# Interface replacements in an antibody Fv against a Sphingomonas recombinase domain

The binder covers the end of a helix, the loop that follows it and the neighbouring N-terminus of its target, a resolvase/invertase-type recombinase catalytic domain-containing protein from an unclassified Sphingomonas. All structures and binding effects described here are computed and would need experimental confirmation.

Target sequence: MRVAIYARYSTDKQERILIAVQNENARAYIRKQGWTEVSAHADEAISGAVIAKRPGMKALLASVDRSEVDLVLAG

Starting Fv: VH: DVHLQESGPGLVKPSQSLSLTCYVTGYSITNYLYWTWIRQFPGNKLEWMGYISITGYTSYNPSLKNRISITRDTSKNQFFLKLNSVTAEDTASYYCAALGYFGSNPKDYWGQGTTLTVSS VL: QIVLTQSPAIMSASPGEKVTLTCSASSTISSSALYWYQQKPGSSPKLWIYSTSNLASGVPARFSGSGSGTSYSLTISSLEAEDGASYFCHQKHNSLWTFGGGTKLEIK

Predicted complex (target, then binder):
């Protein structure tokens, strides 16, 4: 199973550590299942004006459109 | 759970267009990655015709490229196949399907199939 | 477009025999994107094996799958009468999906 990881984060420096924990939790699950991580994407969650712009989600969905991903793990 | 049902005319004359509807219940077509049309010819050969993705992106079998259109109506939870300029070689059973993964589990859902005959 | 070739088109075997069905790809595909379907007359195809080697829910343990690159196989370790069906390989490696031509397995 080809897996893409998606995380949401704040721009606070301490929140970057939380993103690393989210990604490691997803990667541990992928390893446990014997699946393959093919990409990882992230978007900023804090700004209301920025919420409508999600370059990480756009890249992820473009990869889906090309049949490069079987499963998306969020968080 | 998820249920798919094809609906179409049963018989189409050569050179006309074939139109099929897939009725989907039990899941939103906006929440699954790929919605697919597949046909099976007399003699059992399967042909993937195309898919419409979660974003509305379409991919088509190159052998059908200039004749095929796959669309959806998200408000009705339906997706559609149109095939133009049909010939007797388009006589087949037509399936709609969701092929892939629901959550982390591989799960396919297929309609029952509907037979379509192209004849004078 | 990646062509999947299954040969032979028809195979006969007796209960208790080991049967191996093959699927050859025209170019390298991801093993996670290679699937097998079983179809009996009057029914739609059923997912049988996913990502080369994983059995779909309810598939008997006598079935197994293997392969990589351009060469894939489905093996039945000891054939049962109920295994008579057509078997198709399928790939989702890129946006141009394909099915193999199928092998009809007939029970003697």

Binder residues carry the prefix H: (heavy chain) or L: (light chain), and target residues have none. Numbering runs sequentially along each chain and follows no antibody scheme. Each mutant is made from, and compared with, the best design so far, called the template.

## 1. H:Y57N and L:S95L

With H:Y57N and L:S95L introduced, predicted affinity falls sharply. In the template, H:Y57 of CDR-H2 rests against D65, while L:S95 of CDR-L3 touches R66 and shares a backbone hydrogen bond with it. The mutant has no reliably modelled binding mode, so losing the aromatic ring cannot be separated from adding a bulkier leucine. Neither replacement is kept.

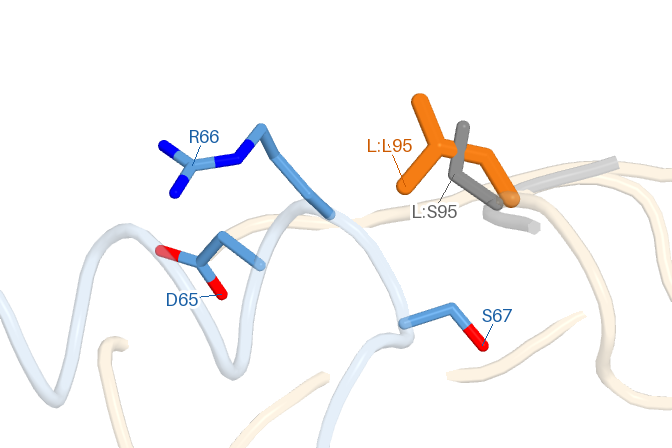
L:S95L beside D65, R66 and S67, with the old side chain in gray, the new one in orange and target residues in blue. The close-ups each come from a single predicted structure, whose polar contacts are dashed; only those that persist from model to model count as bonds in the text.

## 2. L:S32H and L:N54K

With L:S32H and L:N54K in place, predicted binding is stronger than for the template. In CDR-L1, serine touches M1, whereas histidine lies against R2 and T36 and hydrogen-bonds to T36. In CDR-L2, lysine reaches G34 where asparagine has no stable contact. L:Y35 also gains a hydrogen bond to D70. Longer side chains plausibly extend the footprint, although their separate contributions are unknown. Both enter the template.

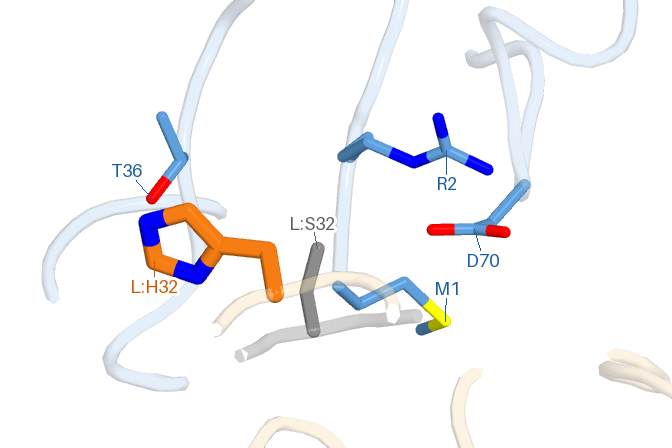
L:S32H with M1, R2, T36 and D70.

## 3. H:T55S

When H:T55S is put into the binder, predicted affinity rises. This CDR-H2 residue keeps its hydrogen bond to D65 and its contact with L61, but stops packing against D65. Elsewhere, H:L33 gains contact with V69 and L:K54 bonds to the G34 backbone, while H:Y34 loses contact with S67. Removing the methyl group while retaining the hydroxyl may let the loop settle more comfortably against the helix. The replacement is carried forward.

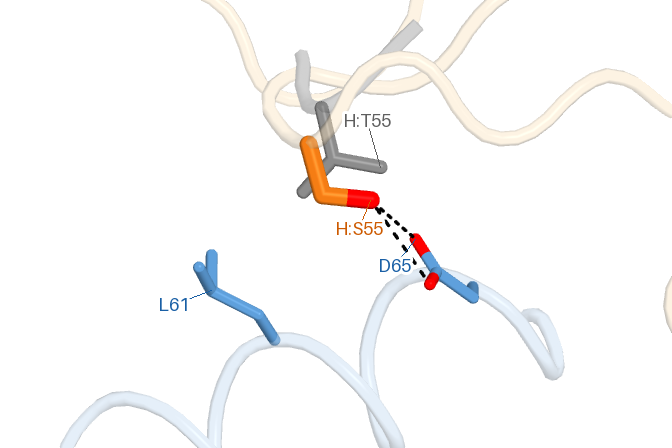
H:T55S beside L61 and D65.

## 4. H:Y101P

With H:Y101P introduced, computed affinity drops steeply. The template's H:Y101, in CDR-H3, pairs its backbone with those of D70 and V72, where the target enters a strand. The mutant cannot be placed with confidence. Proline removes the aromatic ring and the amide hydrogen and restricts the backbone, any of which could disturb this loop. Tyrosine stays.

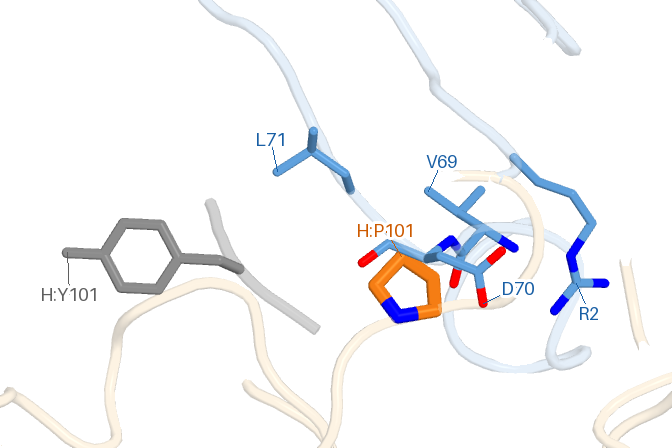
H:Y101P laid onto the template's pose, with R2, V69, D70 and L71.

## 5. H:L33I

With H:L33I in place, modelled binding is much weaker than for the template. Leucine in CDR-H1 lies against V64, V69, D70, L71 and V72, but isoleucine retains only V64. The binder shifts, gaining light-chain contacts with M1 and R2 while losing those of H:Y34 with V69, H:S55 with L61 and L:Y35 with D70. Branching closer to the backbone probably fits this surface poorly despite similar hydrophobicity. Leucine is retained.

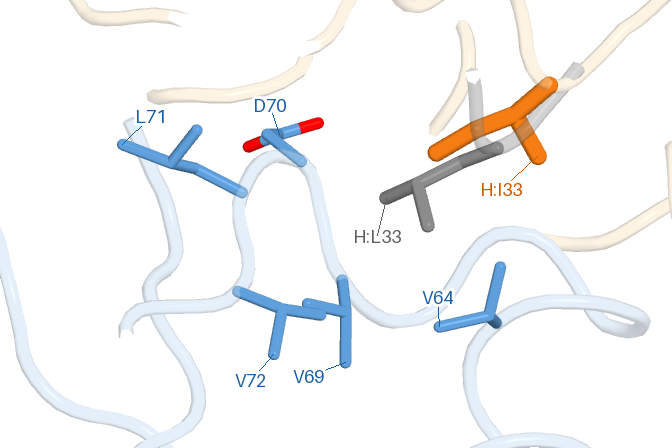
H:L33I with V64, V69, D70, L71 and V72.

## 6. H:P106T and L:K54I

When H:P106T and L:K54I are put into the binder, expected affinity falls greatly. In the template, H:P106 of CDR-H3 contacts L71, and L:K54 touches G34 and bonds to its backbone. Threonine may loosen the loop, and isoleucine cannot donate a side-chain hydrogen bond, but without a dependable mutant structure the cause is unresolved. Both are discarded.

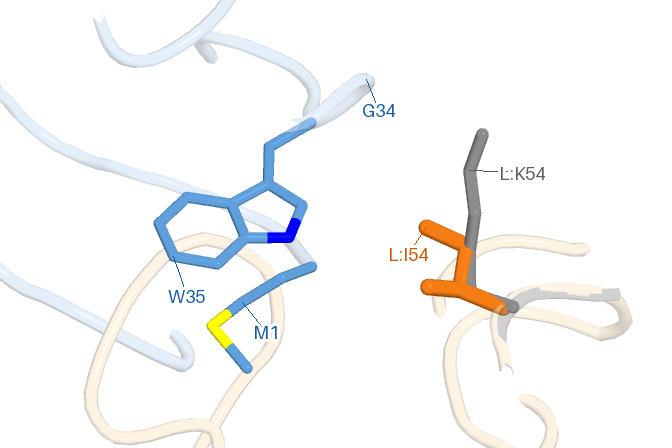
L:K54I laid onto the template's pose, near M1, G34 and W35.

## 7. H:Y34L

With H:Y34L introduced, predicted affinity declines sharply. H:Y34 in CDR-H1 rests on V64 and hydrogen-bonds to the backbones of V64 and V69. No convincing complex emerges for the mutant. Leucine has neither the ring nor the hydroxyl, so it presumably cannot bridge the helix end and the following loop. The template is unchanged.

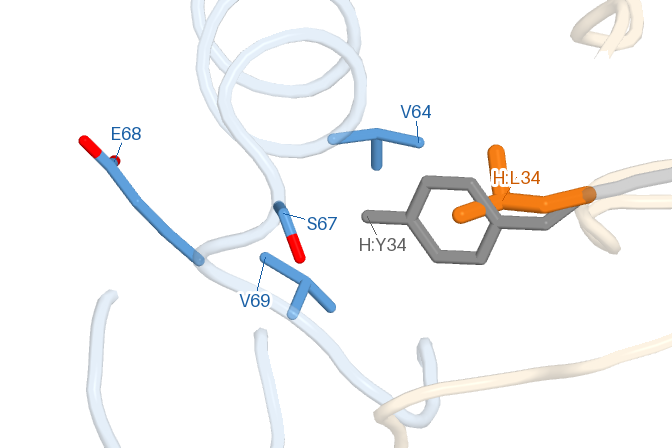
H:Y34L overlaid on the template's pose, with V64, S67, E68 and V69.

## 8. H:S53D

With H:S53D in place, computed binding is far weaker than for the template. The CDR-H2 serine hydrogen-bonds to D65, whereas the mutant's position on the target is uncertain. Aspartate would put a negative charge where a hydrogen-bond donor faces the target's carboxylate, making repulsion a likely explanation. Serine stays.

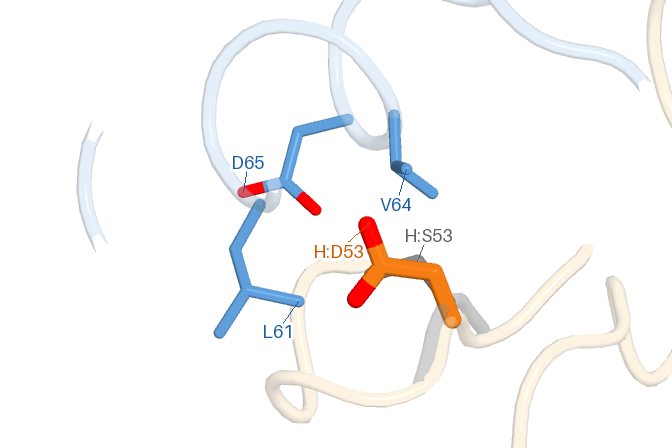
H:S53D laid onto the template's pose, beside L61, V64 and D65.

## 9. H:Y101F

When H:Y101F is put into the binder, predicted affinity holds about level. Phenylalanine lies against M1 and D70, in place of tyrosine's backbone bonds to D70 and V72. H:S104 gains contact with W35 and L:S95 gains a backbone bond with R66, while L:K54 loses its bond to G34. These changes may offset one another, and the hydroxyl appears dispensable. With no clear gain, the template keeps tyrosine.

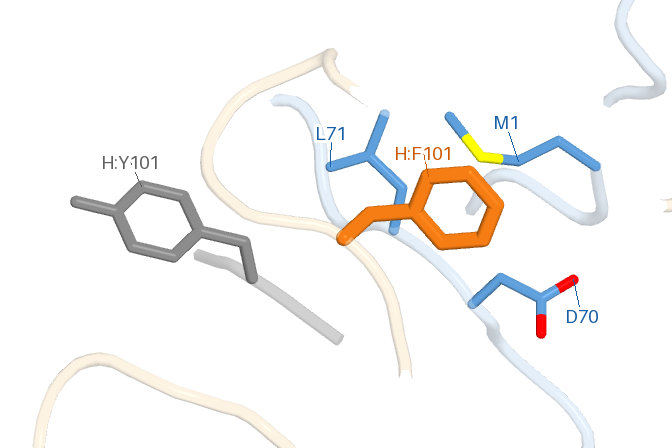
H:Y101F with M1, D70 and L71, the template being laid onto the mutant's pose.

## 10. H:Y34S and H:Y101R

With H:Y34S and H:Y101R introduced, modelled affinity falls steeply. Serine makes no lasting contact, giving up the bonds to V64 and V69. Arginine bonds to the V64 backbone instead of pairing with D70 and V72. That new bond seems a poor substitute for the two aromatic residues, though the loss cannot be apportioned between them. Neither replacement is adopted.

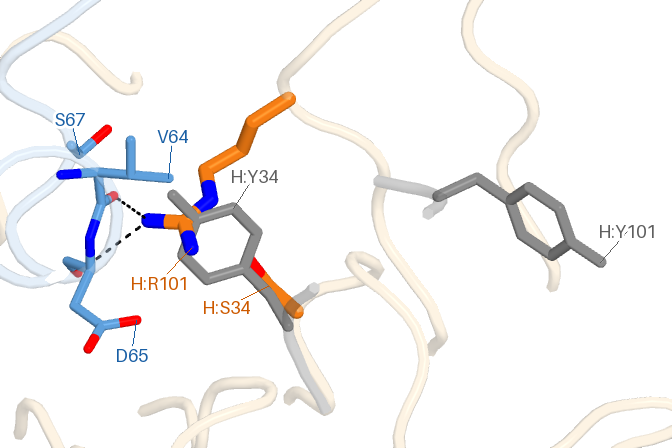
H:Y101R and H:Y34S with V64, D65 and S67, the template being laid onto the mutant's pose.

## 11. H:I54R

With H:I54R in place, binding is expected to be much weaker than for the template. This CDR-H2 isoleucine only grazes L61 and V64, and the mutant yields no trustworthy complex, so contacts explain little. A long, charged side chain may be unwelcome beside this hydrophobic helix face, or isoleucine may support the loop's shape. Isoleucine is kept.

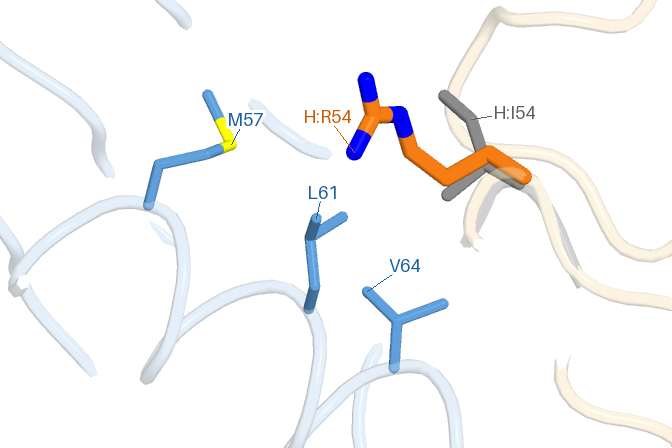
H:I54R overlaid on the template's pose, near M57, L61 and V64.

## 12. H:F102W

When H:F102W is put into the binder, computed affinity rises. At this CDR-H3 position, tryptophan preserves phenylalanine's contacts with M57, L60 and V72 and also reaches A74. H:Y34 regains contact with S67, while L:K54 loses its bond to G34. The larger ring probably covers more of the hydrophobic patch between helix and strand. This mutant becomes the template.

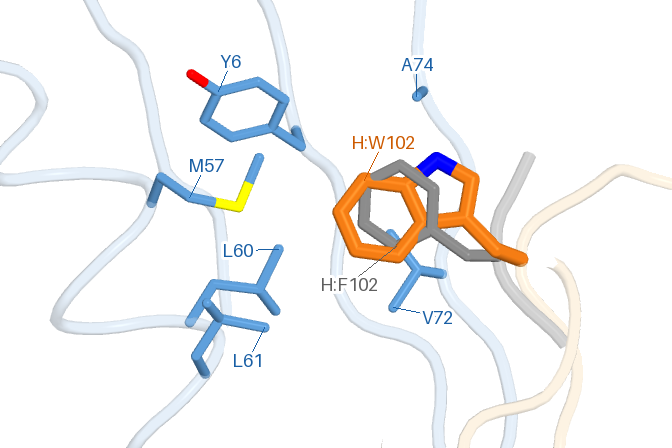
H:F102W among Y6, M57, L60, L61, V72 and A74.

## 13. H:Y34F and H:G100S

With H:Y34F and H:G100S introduced, predicted affinity drops greatly. Phenylalanine lacks the hydroxyl available to H:Y34 for bonding to the V64 and V69 backbones. Serine adds a side chain in CDR-H3 where glycine just brushes D70. Either could disrupt the fit, and the mutant's structure is too uncertain to distinguish them. Both are dropped.

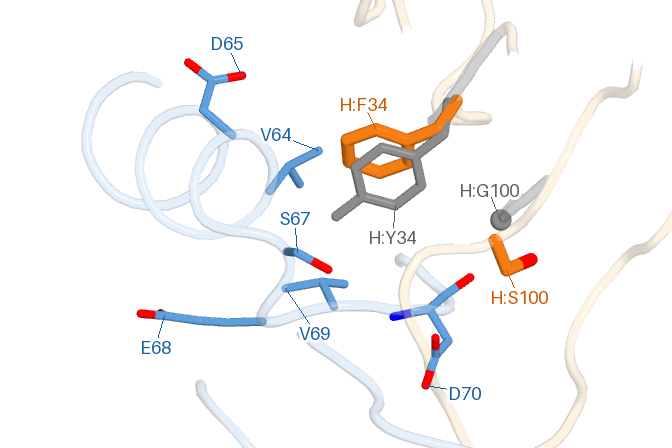
H:Y34F and H:G100S laid onto the template's pose, with V64, D65, S67, E68, V69 and D70.

## 14. L:H32N and L:K92H

With L:H32N and L:K92H in place, modelled binding is far weaker than for the template. L:H32 ordinarily lies against R2 and T36, and the backbone of L:K92 in CDR-L3 bonds to R2 and S67. The mutant has no well-defined placement. Asparagine may offer too little surface, or histidine may distort CDR-L3. The template stands.

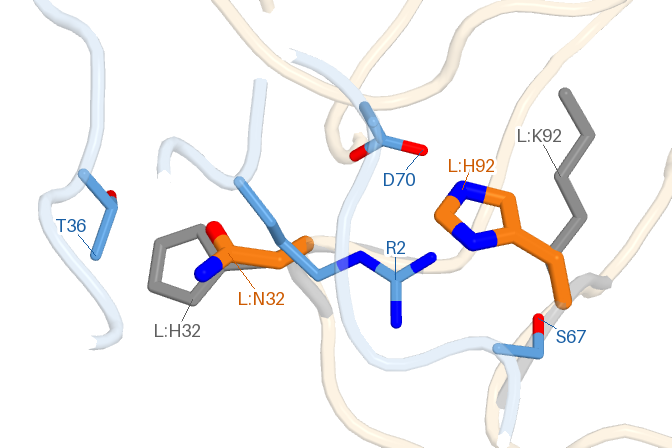
L:H32N and L:K92H overlaid on the template's pose, with R2, T36, S67 and D70.

## 15. H:G100A and H:P106Y

When H:G100A and H:P106Y are put into the binder, expected affinity falls. Alanine presses against D70, which glycine hardly meets. Proline contacts M1, W35 and L71, but tyrosine keeps only M1, and H:Y34 loses S67. Crowding at D70 or a poorer fit of the larger ring could be responsible. Neither replacement is retained.

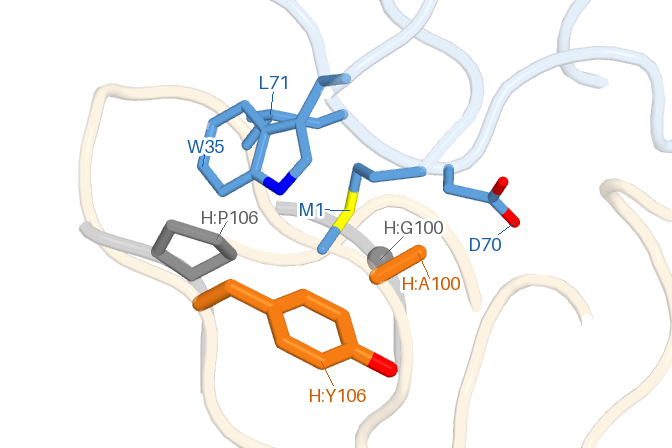
H:P106Y and H:G100A with M1, W35, D70 and L71.

## 16. H:P106I and L:W97Q

With H:P106I and L:W97Q introduced, computed affinity declines steeply. Isoleucine preserves proline's contacts with M1, W35 and L71. In CDR-L3, glutamine scarcely reaches S67, which tryptophan both covers and hydrogen-bonds. The backbone bonds from L:K92 and L:N94 to S67 also disappear, as does the contact of H:L33 with D70.

A bond from H:Y51 to S67, a salt bridge from L:K92 to D70 and contact of L:K54 with G34 do not compensate. Disruption around S67 is a plausible cause, though an effect of losing proline cannot be excluded. The pair is discarded.

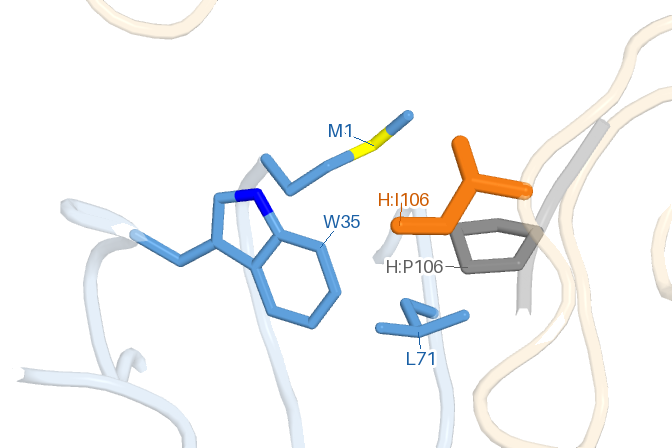
H:P106I beside M1, W35 and L71.

## 17. H:Y57F and H:G100A

With H:Y57F and H:G100A in place, predicted binding is weaker than for the template. Phenylalanine maintains the contact with D65, and alanine again presses on D70. H:Y34 loses S67 and H:P106 loses L71. The resemblance to mutant 15 suggests that the added methyl group displaces neighbouring contacts, but H:G100A is not isolated in either case. The template is unchanged.

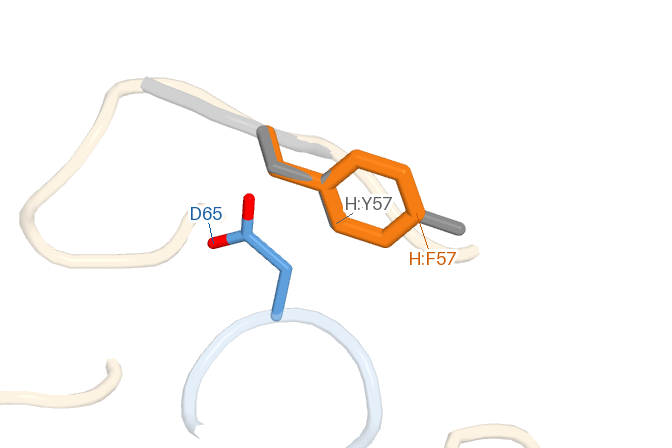
H:Y57F beside D65.

## 18. H:Y51P

When H:Y51P is put into the binder, modelled affinity falls sharply. Tyrosine in CDR-H2 bonds to the D65 backbone, while proline makes no consistent contact. H:Y34 also loses S67, and the backbone bonds from L:K92 to R2 and L:N94 to S67 vanish. Losses across both chains suggest that proline alters how the whole Fv sits. Tyrosine is retained.

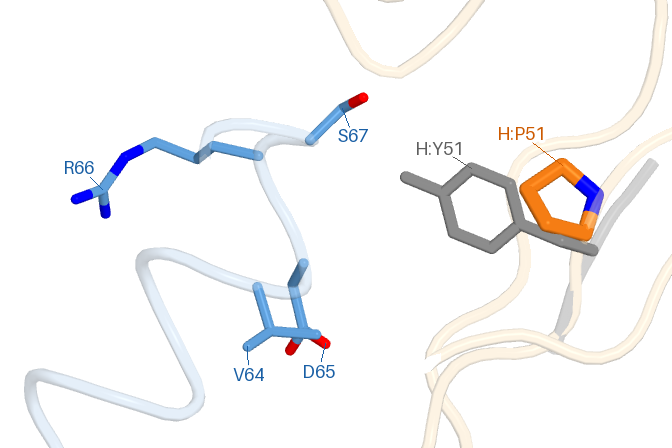
H:Y51P with V64, D65, R66 and S67.

## The resulting design and the target's preferences

The best design is mutant 12, which carries H:T55S, H:F102W, L:S32H and L:N54K. It is predicted to bind far better than the starting Fv, with a confidently modelled interface.

Final Fv: VH: DVHLQESGPGLVKPSQSLSLTCYVTGYSITNYLYWTWIRQFPGNKLEWMGYISISGYTSYNPSLKNRISITRDTSKNQFFLKLNSVTAEDTASYYCAALGYWGSNPKDYWGQGTTLTVSS VL: QIVLTQSPAIMSASPGEKVTLTCSASSTISSHALYWYQQKPGSSPKLWIYSTSKLASGVPARFSGSGSGTSYSLTISSLEAEDGASYFCHQKHNSLWTFGGGTKLEIK

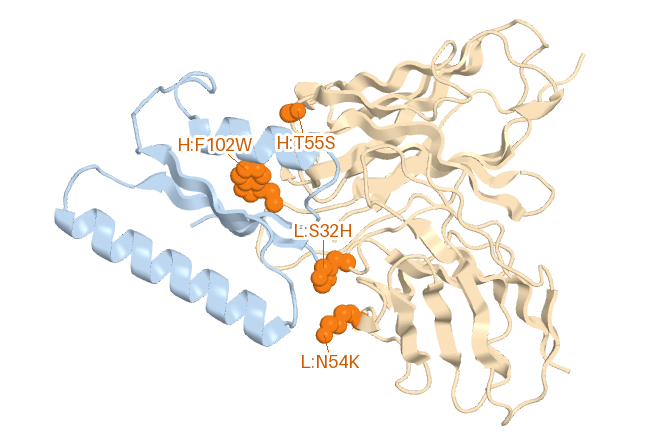
The whole final complex, with the target in pale blue, the binder in pale orange and side chains that differ from the start as orange spheres.

On the target's hydrophobic surface, the predictions favor closely matched shapes: tryptophan at H:102 over M57, L60, V72 and A74, and leucine at H:33 along V69 to V72. Tyrosine or phenylalanine serves at H:101, and in the final model the backbones of H:Y101 and H:G103 pair with the target around V72. Glycine at H:100 and proline at H:106 appear preferable, on evidence from paired replacements only.

At the helix end, the predictions favor neutral hydrogen-bond donors: serines at H:53 and H:55 for D65, and tyrosines at H:34 and H:51 for the target's backbone, with the ring of H:Y57 alongside D65. The light chain supplies L:W97 and the CDR-L3 backbone at S67, L:Y35 at D70 and L:H32 at R2 and T36. That histidine's benefit is seen only together with L:K54, which has no steady contact in the final model.

The predictions disfavor a negative charge facing D65, arginine at H:54, isoleucine at H:33, proline at H:51 or H:101, and loss of tyrosine at H:34. They also caution against new contacts that come at the expense of the network around S67.